Scientist: A cysteine caps a run of hydrophobic residues on a strand of our target, the NAD(P)H-dependent anabolic L-arginine dehydrogenase DauB.

The target sequence is: MLDADVILLCTSSAGPVLDPRQLSKPALITSISTNAVRAHEVPPATLSEMDVYCDYRVTTPGSAGEMRIAAEQHGWQPEAIVGDLAQLISGAVQKPNYQRHAFFRSIGLGLEDIALANALYRLQRAD

The starting 90-residue minibinder is: GDWESIVEDSEDDDEEARILLPAAREIARRILDAPDDEDDDIWAILLLMYLIHDLVRKYPKAGGGGDYSYIFHLFLETGRIQLIRVSDDQ

Co-folded model of the target and the binder:
């Protein structure tokens, strides 16, 4: 069993490389993959068992492979996304509480550059 | 599966790890030093994800060609980082 606190998935895999159900405790799981139609890094069936976040809730569910498959085969709906980057930044949604895994999905748009700049700014202020 | 069944042996995966792991360790250490603001922890982790993703794109060709992918396991209490290299042969 994996007992990591944070898992960064940086693969170009066509299908799952991590099964969140095998983790021993709630974790932050991040996934970036290409926006190829079926590319995904976690089993689509597990989305309903995690608190799901994304970079941009208008477009990411139509491009992320696990979200497309979950909608097609498991009844998952994009409205189940807790929040996207803009909502997290503005405080419009609650941050992860880790009662379940937090799964953050990105399809690699310019929004990552904005999030990166904000994170660098906040880390430098903590110094 | 077994993580080790996916990982390819590469003599100089260490070169990319030597660049990535110090940066990841420093960011993880700053997360541990800022316990009062969970938003900072989230942003620091997203920063780490994007930096590693950008570095992985820049170094796969130097590390042996083909599309290679990485999984990072971060253990925040100890500051340990485990790197798993995944071959994209599917």
């Amino acid at each position: 069993m994996l007992d990591a606190d944070v898992i960064l998935l940086c693969t170009s895999s066509a299908g799952p490389v991590l099964d969140p159900r095998q983790l021993s405790k709630p974790a932050l799981i991040t996934s970036i993959s290409t926006n190829a139609v079926r590319a995904h890094e976690v089993p689509p069936a597990t989305l309903s068992e995690m608190d799901v976040y994304c970079d941009y809730r208008v477009t990411t569910p139509g491009s992320a492979g696990e979200m497309r498959i979950a909608a097609e085969q498991h009844g998952w709906q994009p409205e189940a996304i807790v929040g996207d980057l803009a909502q997290l930044i503005s405080g419009a949604v609650q941050k992860p509480n880790y009662q379940r895994h937090a799964f953050f999905r990105s399809i690699g748009l310019g929004l990552e550059d904005i999030a990166l700049a904000n994170a660098l700014y906040r880390l430098q202020r903590a110094d | 599966g077994d993580w080790e069944s996916i990982v390819e042996d590469s003599e100089d995966d260490d070169e990319e790890a030597r660049i990535l792991l110090p940066a990841a360790r420093e960011i993880a250490r700053r997360i541990l030093d800022a316990p009062d603001d969970e938003d900072d922890d989230i942003w620091a982790i997203l920063l780490l994800m994007y930096l590693i993703h950008d570095l992985v794109r820049k170094y796969p060709k130097a590390g042996g060609g083909g599309d290679y992918s990485y999984i990072f396991h971060l253990f925040l209490e100890t500051g340990r980082i485990q790197l798993i290299r995944v071959s994209d042969d599917q």

How do they meet?

Colleague: Every structure and outcome here is computed, so treat each as a plausible guess, not a measurement. The binder's second strand pairs with the target strand running from Asp5 through Cys10, while its second helix covers target residues including Ile32 and Phe104. Mutations are always in the binder, and each round is compared with the baseline, the best design so far.

Scientist: Does p.Ala44Asp+p.Ile45Met+p.Leu74Glu improve or worsen binding? On that helix, Ala44 has no steady contact and Ile45 touches target Val6 and Leu28. On the strand, Leu74 rests against target Val6 and Leu8.

Colleague: It is predicted to worsen it greatly, leaving no reliable pose. Putting a charge at position 74, against hydrophobic side chains, is a plausible cause, though the mutations aren't separated.

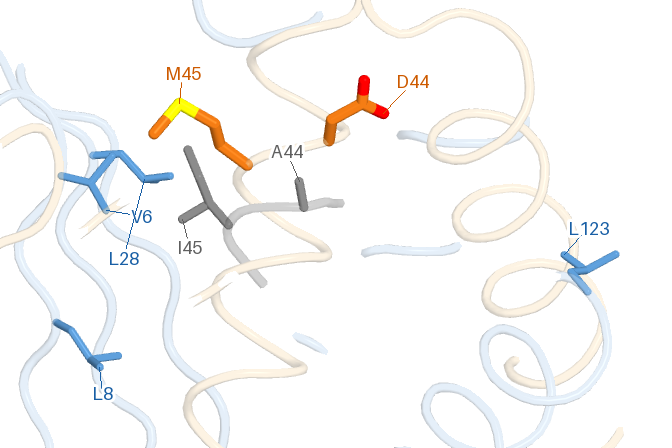
The p.Ile45Met+p.Ala44Asp sites with target Val6, Leu8 and Leu28; old side chains are gray, new ones orange and target residues blue. In every panel, a dashed line is a polar contact in that particular model; the text counts only contacts that most of the models share.

Scientist: With p.Trp43Phe+p.Met49Asn+p.Phe75Asp, does the binder become less sticky? Helix residue Trp43 meets target Leu85, Leu88 and Ile89; Met49 meets target Leu8, Thr30, Ile32 and Phe104; strand residue Phe75 meets target Asp3 and Ala4.

Colleague: Yes, less sticky in the prediction, and its placement becomes uncertain. A short, polar asparagine probably suits methionine's largely hydrophobic surroundings poorly.

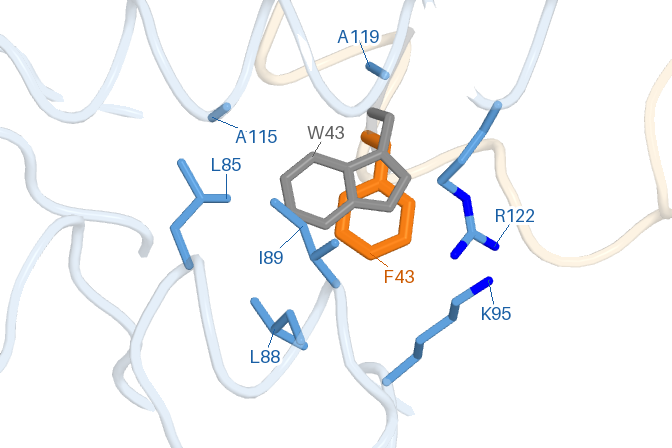
The p.Trp43Phe site with target Leu85, Leu88 and Ile89.

Scientist: Is p.Phe72Trp+p.Leu74Tyr+p.Phe75Asn harmful or helpful? Along the strand, Phe72 touches target Leu8 and Cys10, Leu74 target Val6 and Leu8, and Phe75 target Asp3 and Ala4.

Colleague: Harmful, the prediction suggests. No dependable arrangement emerges, so I can only suspect that larger rings crowd the paired strands.

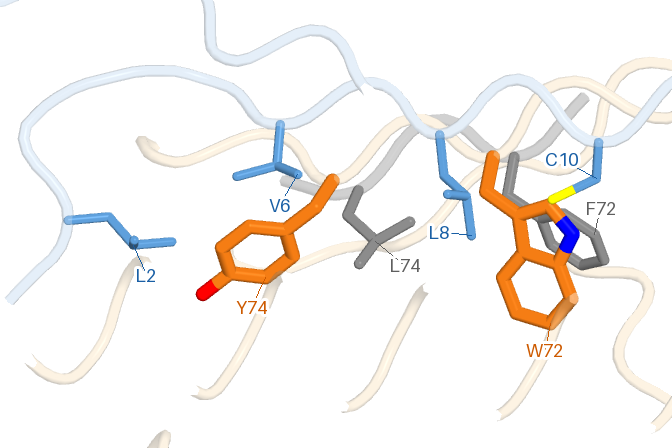
The p.Phe72Trp+p.Leu74Tyr sites with target Val6, Leu8 and Cys10.

Scientist: Does p.Ala44Val+p.Tyr50His weaken binding? Ala44 has no regular partner, while Tyr50, further along the helix, touches target Ile32 and Glu112.

Colleague: No, predicted binding looks unaffected, so the baseline stays. Val44 remains unengaged, His50 meets target Phe104 and Ile114, and binder Val86 reaches target Thr11. The smaller ring seems to trade one patch for another.

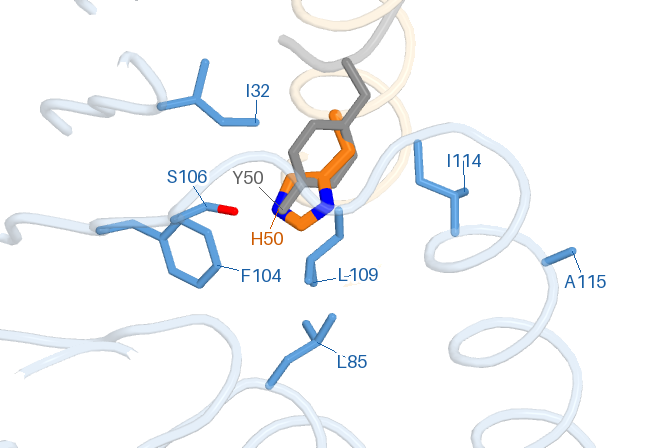
The p.Tyr50His site with target Ile32, Phe104 and Ile114.

Scientist: Can you tell me whether p.Tyr50Phe+p.Leu74Phe improves or worsens binding? Tyr50 again starts against target Ile32 and Glu112, and Leu74 against target Val6 and Leu8.

Colleague: Neither; it is modelled as neutral and isn't kept. Phe50 lies among target Ile32, Phe104, Leu109, Ile114 and Ala117. Phe74 preserves leucine's packing and its backbone hydrogen bonds to target Asp5 and Val6, so a nonpolar ring apparently fits there.

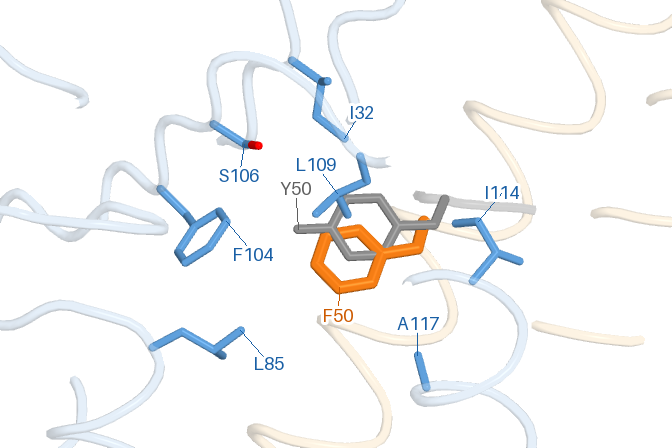
The p.Tyr50Phe site with target Ile32, Phe104 and Leu109.

Scientist: Glu8 and Gln82, on the binder's first and third strands, have no steady target contacts. Is it less sticky with p.Glu8Tyr+p.Gln82Arg?

Colleague: No, it is predicted to be stickier, and this becomes the baseline. Tyr8 finds no partner and Arg82 only grazes target Met1, while binder Trp43 loses target Leu88 and binder Met49 loses target Leu8. These contacts don't explain the gain.

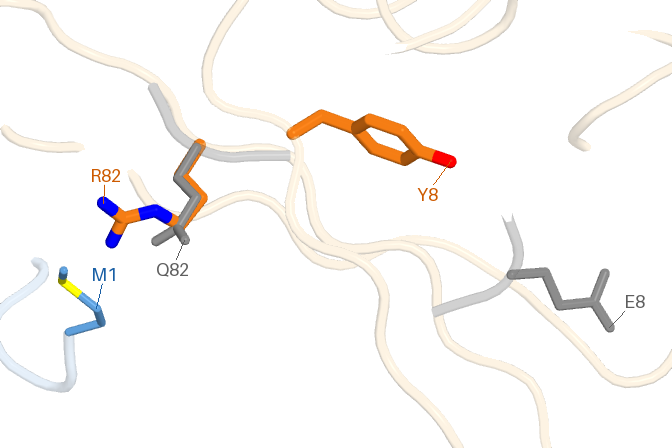
The p.Gln82Arg+p.Glu8Tyr sites with target Met1.

Scientist: Is p.Ala34Leu+p.Leu74Ser+p.Arg82Lys harmful or helpful? Ala34, on the first helix, has no lasting contact, Leu74 covers target Val6 and Leu8, and Arg82 brushes target Met1.

Colleague: Very harmful, as computed, with no trustworthy pose. Serine is uncharged, so simply losing hydrophobic bulk at position 74 may be costly, although the other mutations could contribute.

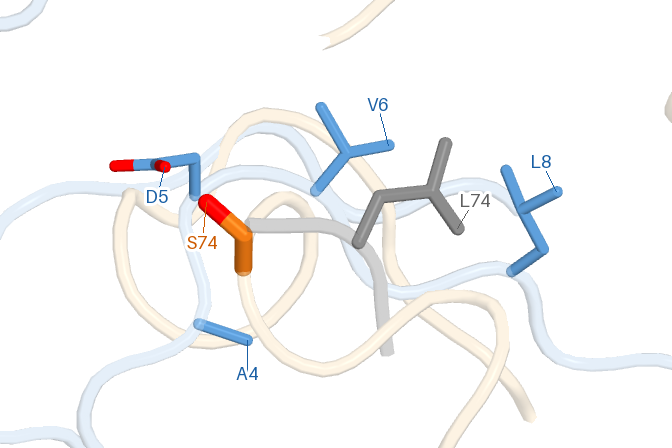
The p.Leu74Ser variant laid onto the earlier pose, with target Val6 and Leu8.

Scientist: Does p.Ile71Thr+p.Phe75His weaken binding? Strand residue Ile71 touches target Leu9, Thr11 and Val17, and Phe75 touches target Asp3 and Ala4.

Colleague: Yes, it is expected to. His75 adds a hydrogen bond to target Asp3, but Thr71 retains only target Leu9, and binder Ser69 loses a hydrogen bond to target Ser12. Reduced hydrophobic cover at position 71 may outweigh the new bond.

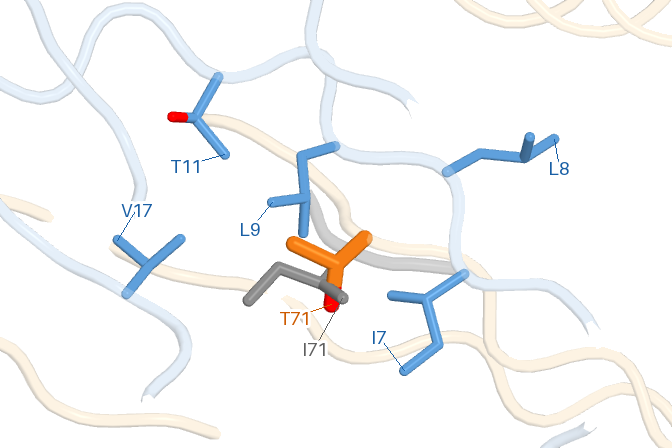
The p.Ile71Thr site with target Leu9, Thr11 and Val17.

Scientist: Neither Ile6, on the binder's first strand, nor Pro35, in a loop, steadily touches the target. Does p.Ile6Tyr+p.Pro35Tyr improve or worsen binding?

Colleague: Neither, by prediction, and the baseline holds. Both tyrosines remain unengaged. Hydrogen bonding to target Ser12 passes from binder Ser69 to binder Tyr68, perhaps an even exchange.

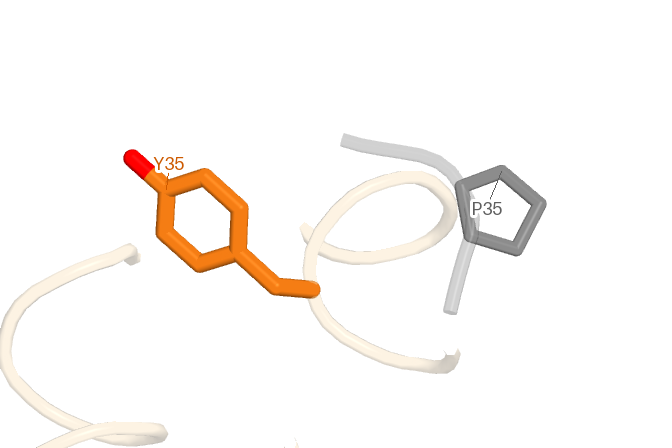
The p.Pro35Tyr site, with the old binder laid onto the new pose and no target residue near enough to draw.

Scientist: Does p.Leu46Trp+p.Phe75Leu+p.Arg82Ile make the binder less sticky? Helix residue Leu46 touches target Phe104, Phe75 touches target Asp3 and Ala4, and Arg82 skims target Met1.

Colleague: Yes, far less sticky in the model, with no convincing placement. Tryptophan may be too bulky beneath the helix, but losing Arg82 could also matter.

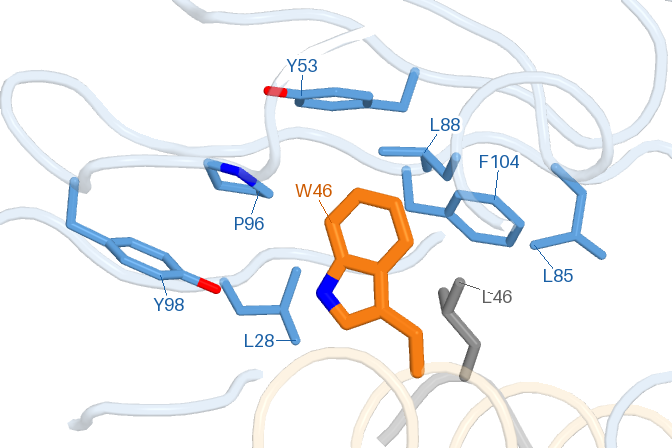
The p.Leu46Trp site with target Leu85, Leu88 and Phe104.

Scientist: Is p.Leu46Ala+p.Tyr50Leu harmful or helpful? Leu46 meets target Phe104. In this baseline, Tyr50 lies against target Ile32 and Ile114 and hydrogen-bonds to target Ser106.

Colleague: Harmful, according to the prediction. Neither replacement holds a steady contact, and binder Leu76 loses target Val6. The smaller side chains probably leave the helix face underfilled.

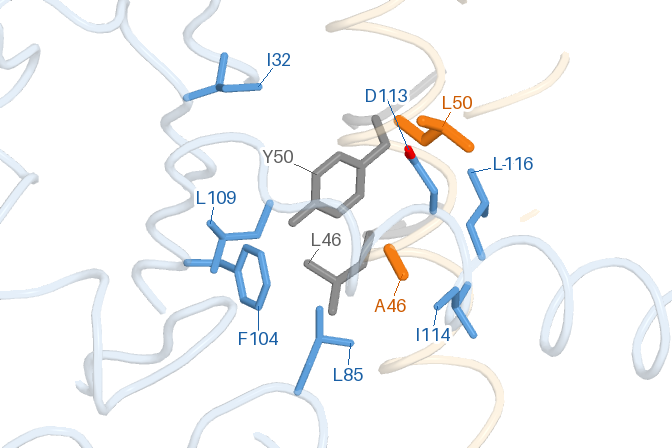
The p.Tyr50Leu+p.Leu46Ala sites with target Ile32, Phe104 and Ile114.

Scientist: Does p.Trp43Phe+p.Tyr50Lys+p.His53Leu weaken binding? On the helix, Trp43 now touches target Ile89 and Tyr121, Tyr50 target Ile32, Ser106 and Ile114, and His53 target Cys10 and Ile32.

Colleague: Yes, computed binding weakens and the binder shifts. Phe43 meets target Ala119, Lys50 meets target Leu116, and Leu53 has no stable partner. Losing histidine's contacts may contribute, but nothing isolates it.

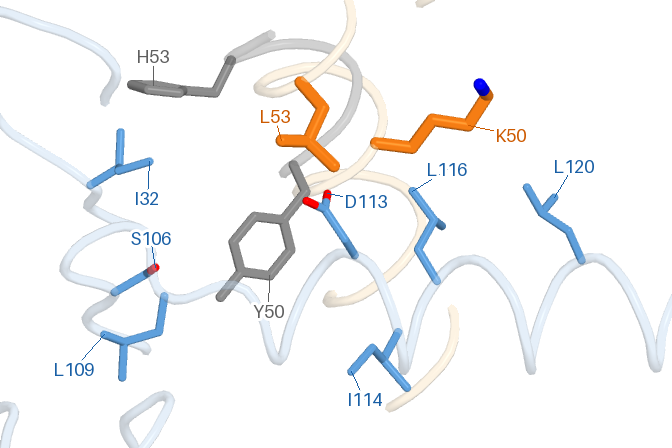
The p.Tyr50Lys+p.His53Leu sites with target Ile32, Ser106 and Leu116.

Scientist: Does p.Pro35Tyr+p.His73Leu+p.Phe75Asp improve or worsen binding? Pro35 is unengaged, strand residue His73 touches target Ala4 and Ile7, and Phe75 touches target Asp3 and Ala4.

Colleague: It improves predicted binding, and all three join the baseline. The pose moves, and Tyr35 now lies against target Arg122 and Leu123, hydrogen-bonding to the backbone of target Ala119. Leu73 adds target Leu2 to histidine's partners. That extra packing may outweigh Asp75 sitting near the like-charged target Asp5. Since Tyr35 found no partner earlier, its contacts seem to depend on context.

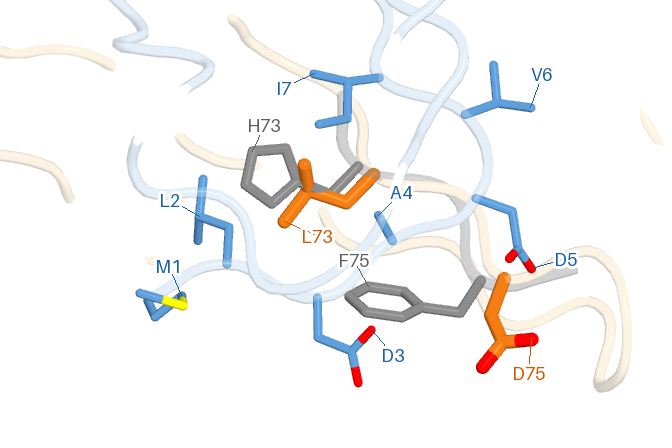
The p.His73Leu+p.Phe75Asp sites with target Leu2, Ala4, Asp5 and Ile7.

Scientist: Is the binder less sticky with p.Ile42Phe+p.Leu47Arg+p.Tyr50Lys? On the helix, Ile42 touches target Leu88 and Lys95, Leu47 target Ala119 and Leu120, and Tyr50 target Ile32, Leu116 and Ser106.

Colleague: No, about equally sticky as modelled, so the baseline stands. Phe42 adds target Leu28 and Pro96, Arg47 retains target Leu120, and Lys50 forms a salt bridge with target Asp113. Losses elsewhere, including binder Arg30's bridge to target Asp127, may cancel those gains.

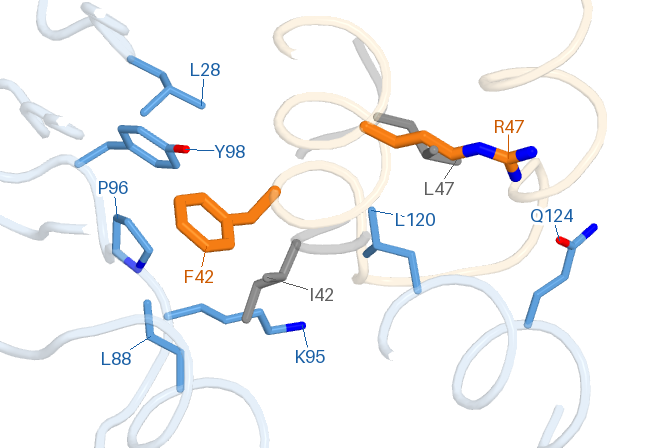
The p.Ile42Phe+p.Leu47Arg sites, with the old binder laid onto the new pose, beside target Leu88, Lys95 and Leu120.

Scientist: Is p.Asp40Gln+p.Tyr68Phe harmful or helpful? Helix residue Asp40 forms a salt bridge with target Arg122. Loop residue Tyr68 lies along target Cys10, Thr11 and Ser12, its backbone bonding to that serine.

Colleague: Harmful, going by the model. Gln40 loses the bridge, while Phe68 keeps the backbone bonds but packs only against target Thr11. Either the missing charge pair or the reduced packing could be responsible.

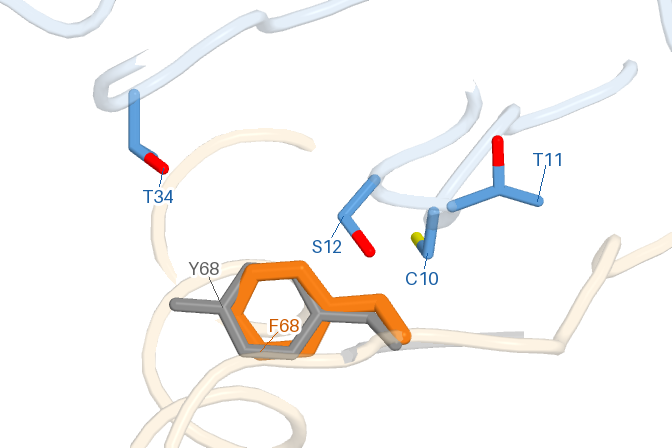
The p.Tyr68Phe site with target Cys10, Thr11 and Ser12.

Scientist: Does p.His53Leu+p.Tyr68Phe weaken binding? His53 touches target Cys10 and Ile32, and Tyr68 spans target Cys10 to Ser12.

Colleague: Yes, the predicted loss is large. The binder shifts, Leu53 keeps only target Cys10, and Phe68 merely grazes target Cys10 and Ser12. Both mutations appeared in earlier losing rounds, and together they may loosen the packing around the cysteine.

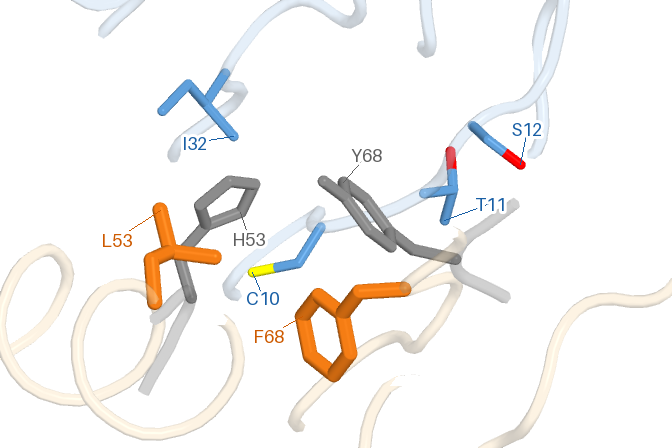
The p.Tyr68Phe+p.His53Leu sites with target Cys10, Ser12 and Ile32.

Scientist: Does p.Ala34Trp+p.Tyr68Asn improve or worsen binding? Ala34 now brushes target Arg122, Leu123 and Ala126, while Tyr68 covers target Cys10 to Ser12.

Colleague: It worsens modelled binding. Trp34 settles against target Leu123, but Asn68 scarcely reaches target Cys10 and loses the bonds to target Ser12. Binder Arg30's salt bridge also goes. The tyrosine may help position the loop's backbone.

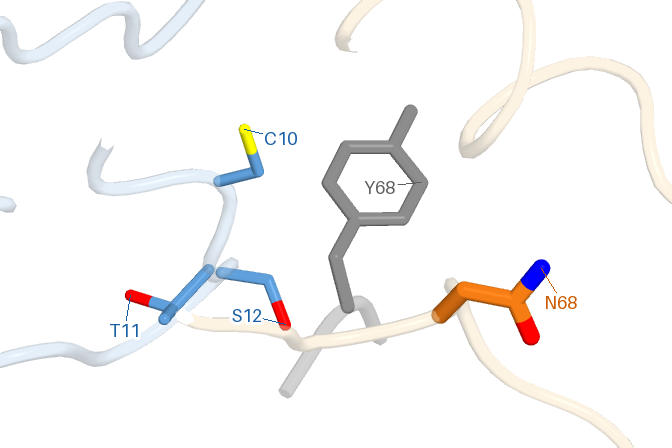
The p.Tyr68Asn site with target Cys10, Thr11 and Ser12.

Scientist: With p.Arg30His+p.Leu74Arg, does the binder become less sticky? Arg30, on the first helix, pairs with target Asp127, and Leu74 rests on target Val6 and Leu8.

Colleague: Yes, much less sticky by prediction, with no credible pose. Charge at position 74 again looks unsuitable, though removing Arg30's bridge may add to the damage.

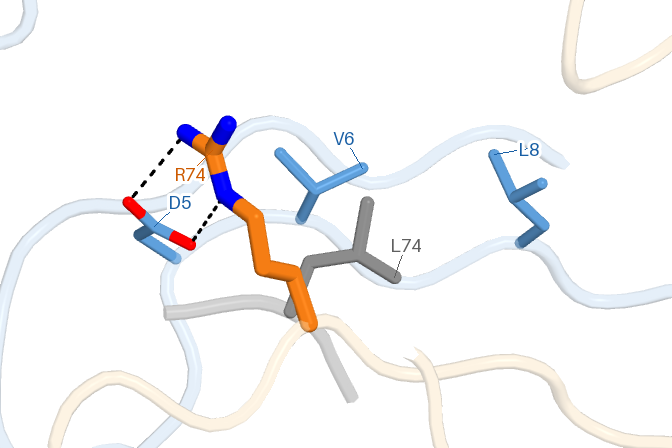
The p.Leu74Arg site with target Asp5, Val6 and Leu8.

Scientist: Which design comes out best overall?

Colleague: The one carrying p.Glu8Tyr+p.Pro35Tyr+p.His73Leu+p.Phe75Asp+p.Gln82Arg. It is predicted to bind far better than the start, with moderate confidence in its interface.

Its sequence is: GDWESIVYDSEDDDEEARILLPAAREIARRILDAYDDEDDDIWAILLLMYLIHDLVRKYPKAGGGGDYSYIFLLDLETGRIRLIRVSDDQ

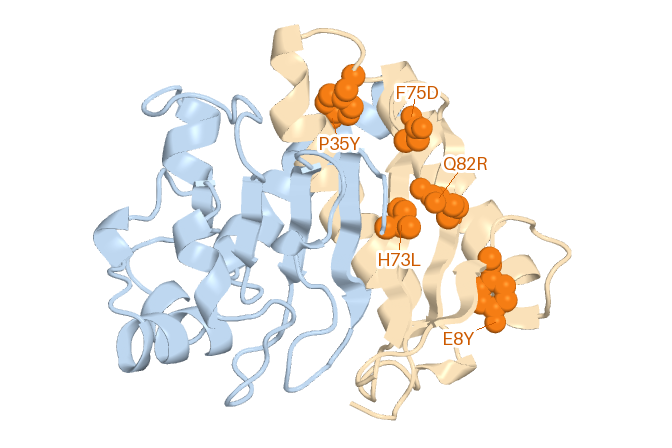
The final complex, with the target pale blue, the binder pale orange and side chains that differ from the start as orange spheres.

Scientist: What does this target want from a binder?

Colleague: The predictions favor a strand paired with target Asp5 through Cys10, bearing hydrophobic side chains at binder positions 71 to 74. Position 74 accepts leucine or phenylalanine, whereas every variant with glutamate, arginine, serine or tyrosine there loses a reliable pose. Position 75 can tolerate even aspartate.

On the binder's second helix, they favor medium-sized hydrophobic residues at 46 and 49, while position 50 can accept several rings or, in one combination, lysine. They also favor keeping binder His53 and Tyr68 around target Cys10, with binder Tyr35, Arg30 and Asp40 supplying packing and salt bridges near the target's C-terminus. Because the mutations come in groups, these preferences are inferences. The main things to avoid appear to be polar replacements for Leu74, Ile71 or Met49, drastic size changes at Leu46, and changing His53 and Tyr68 together.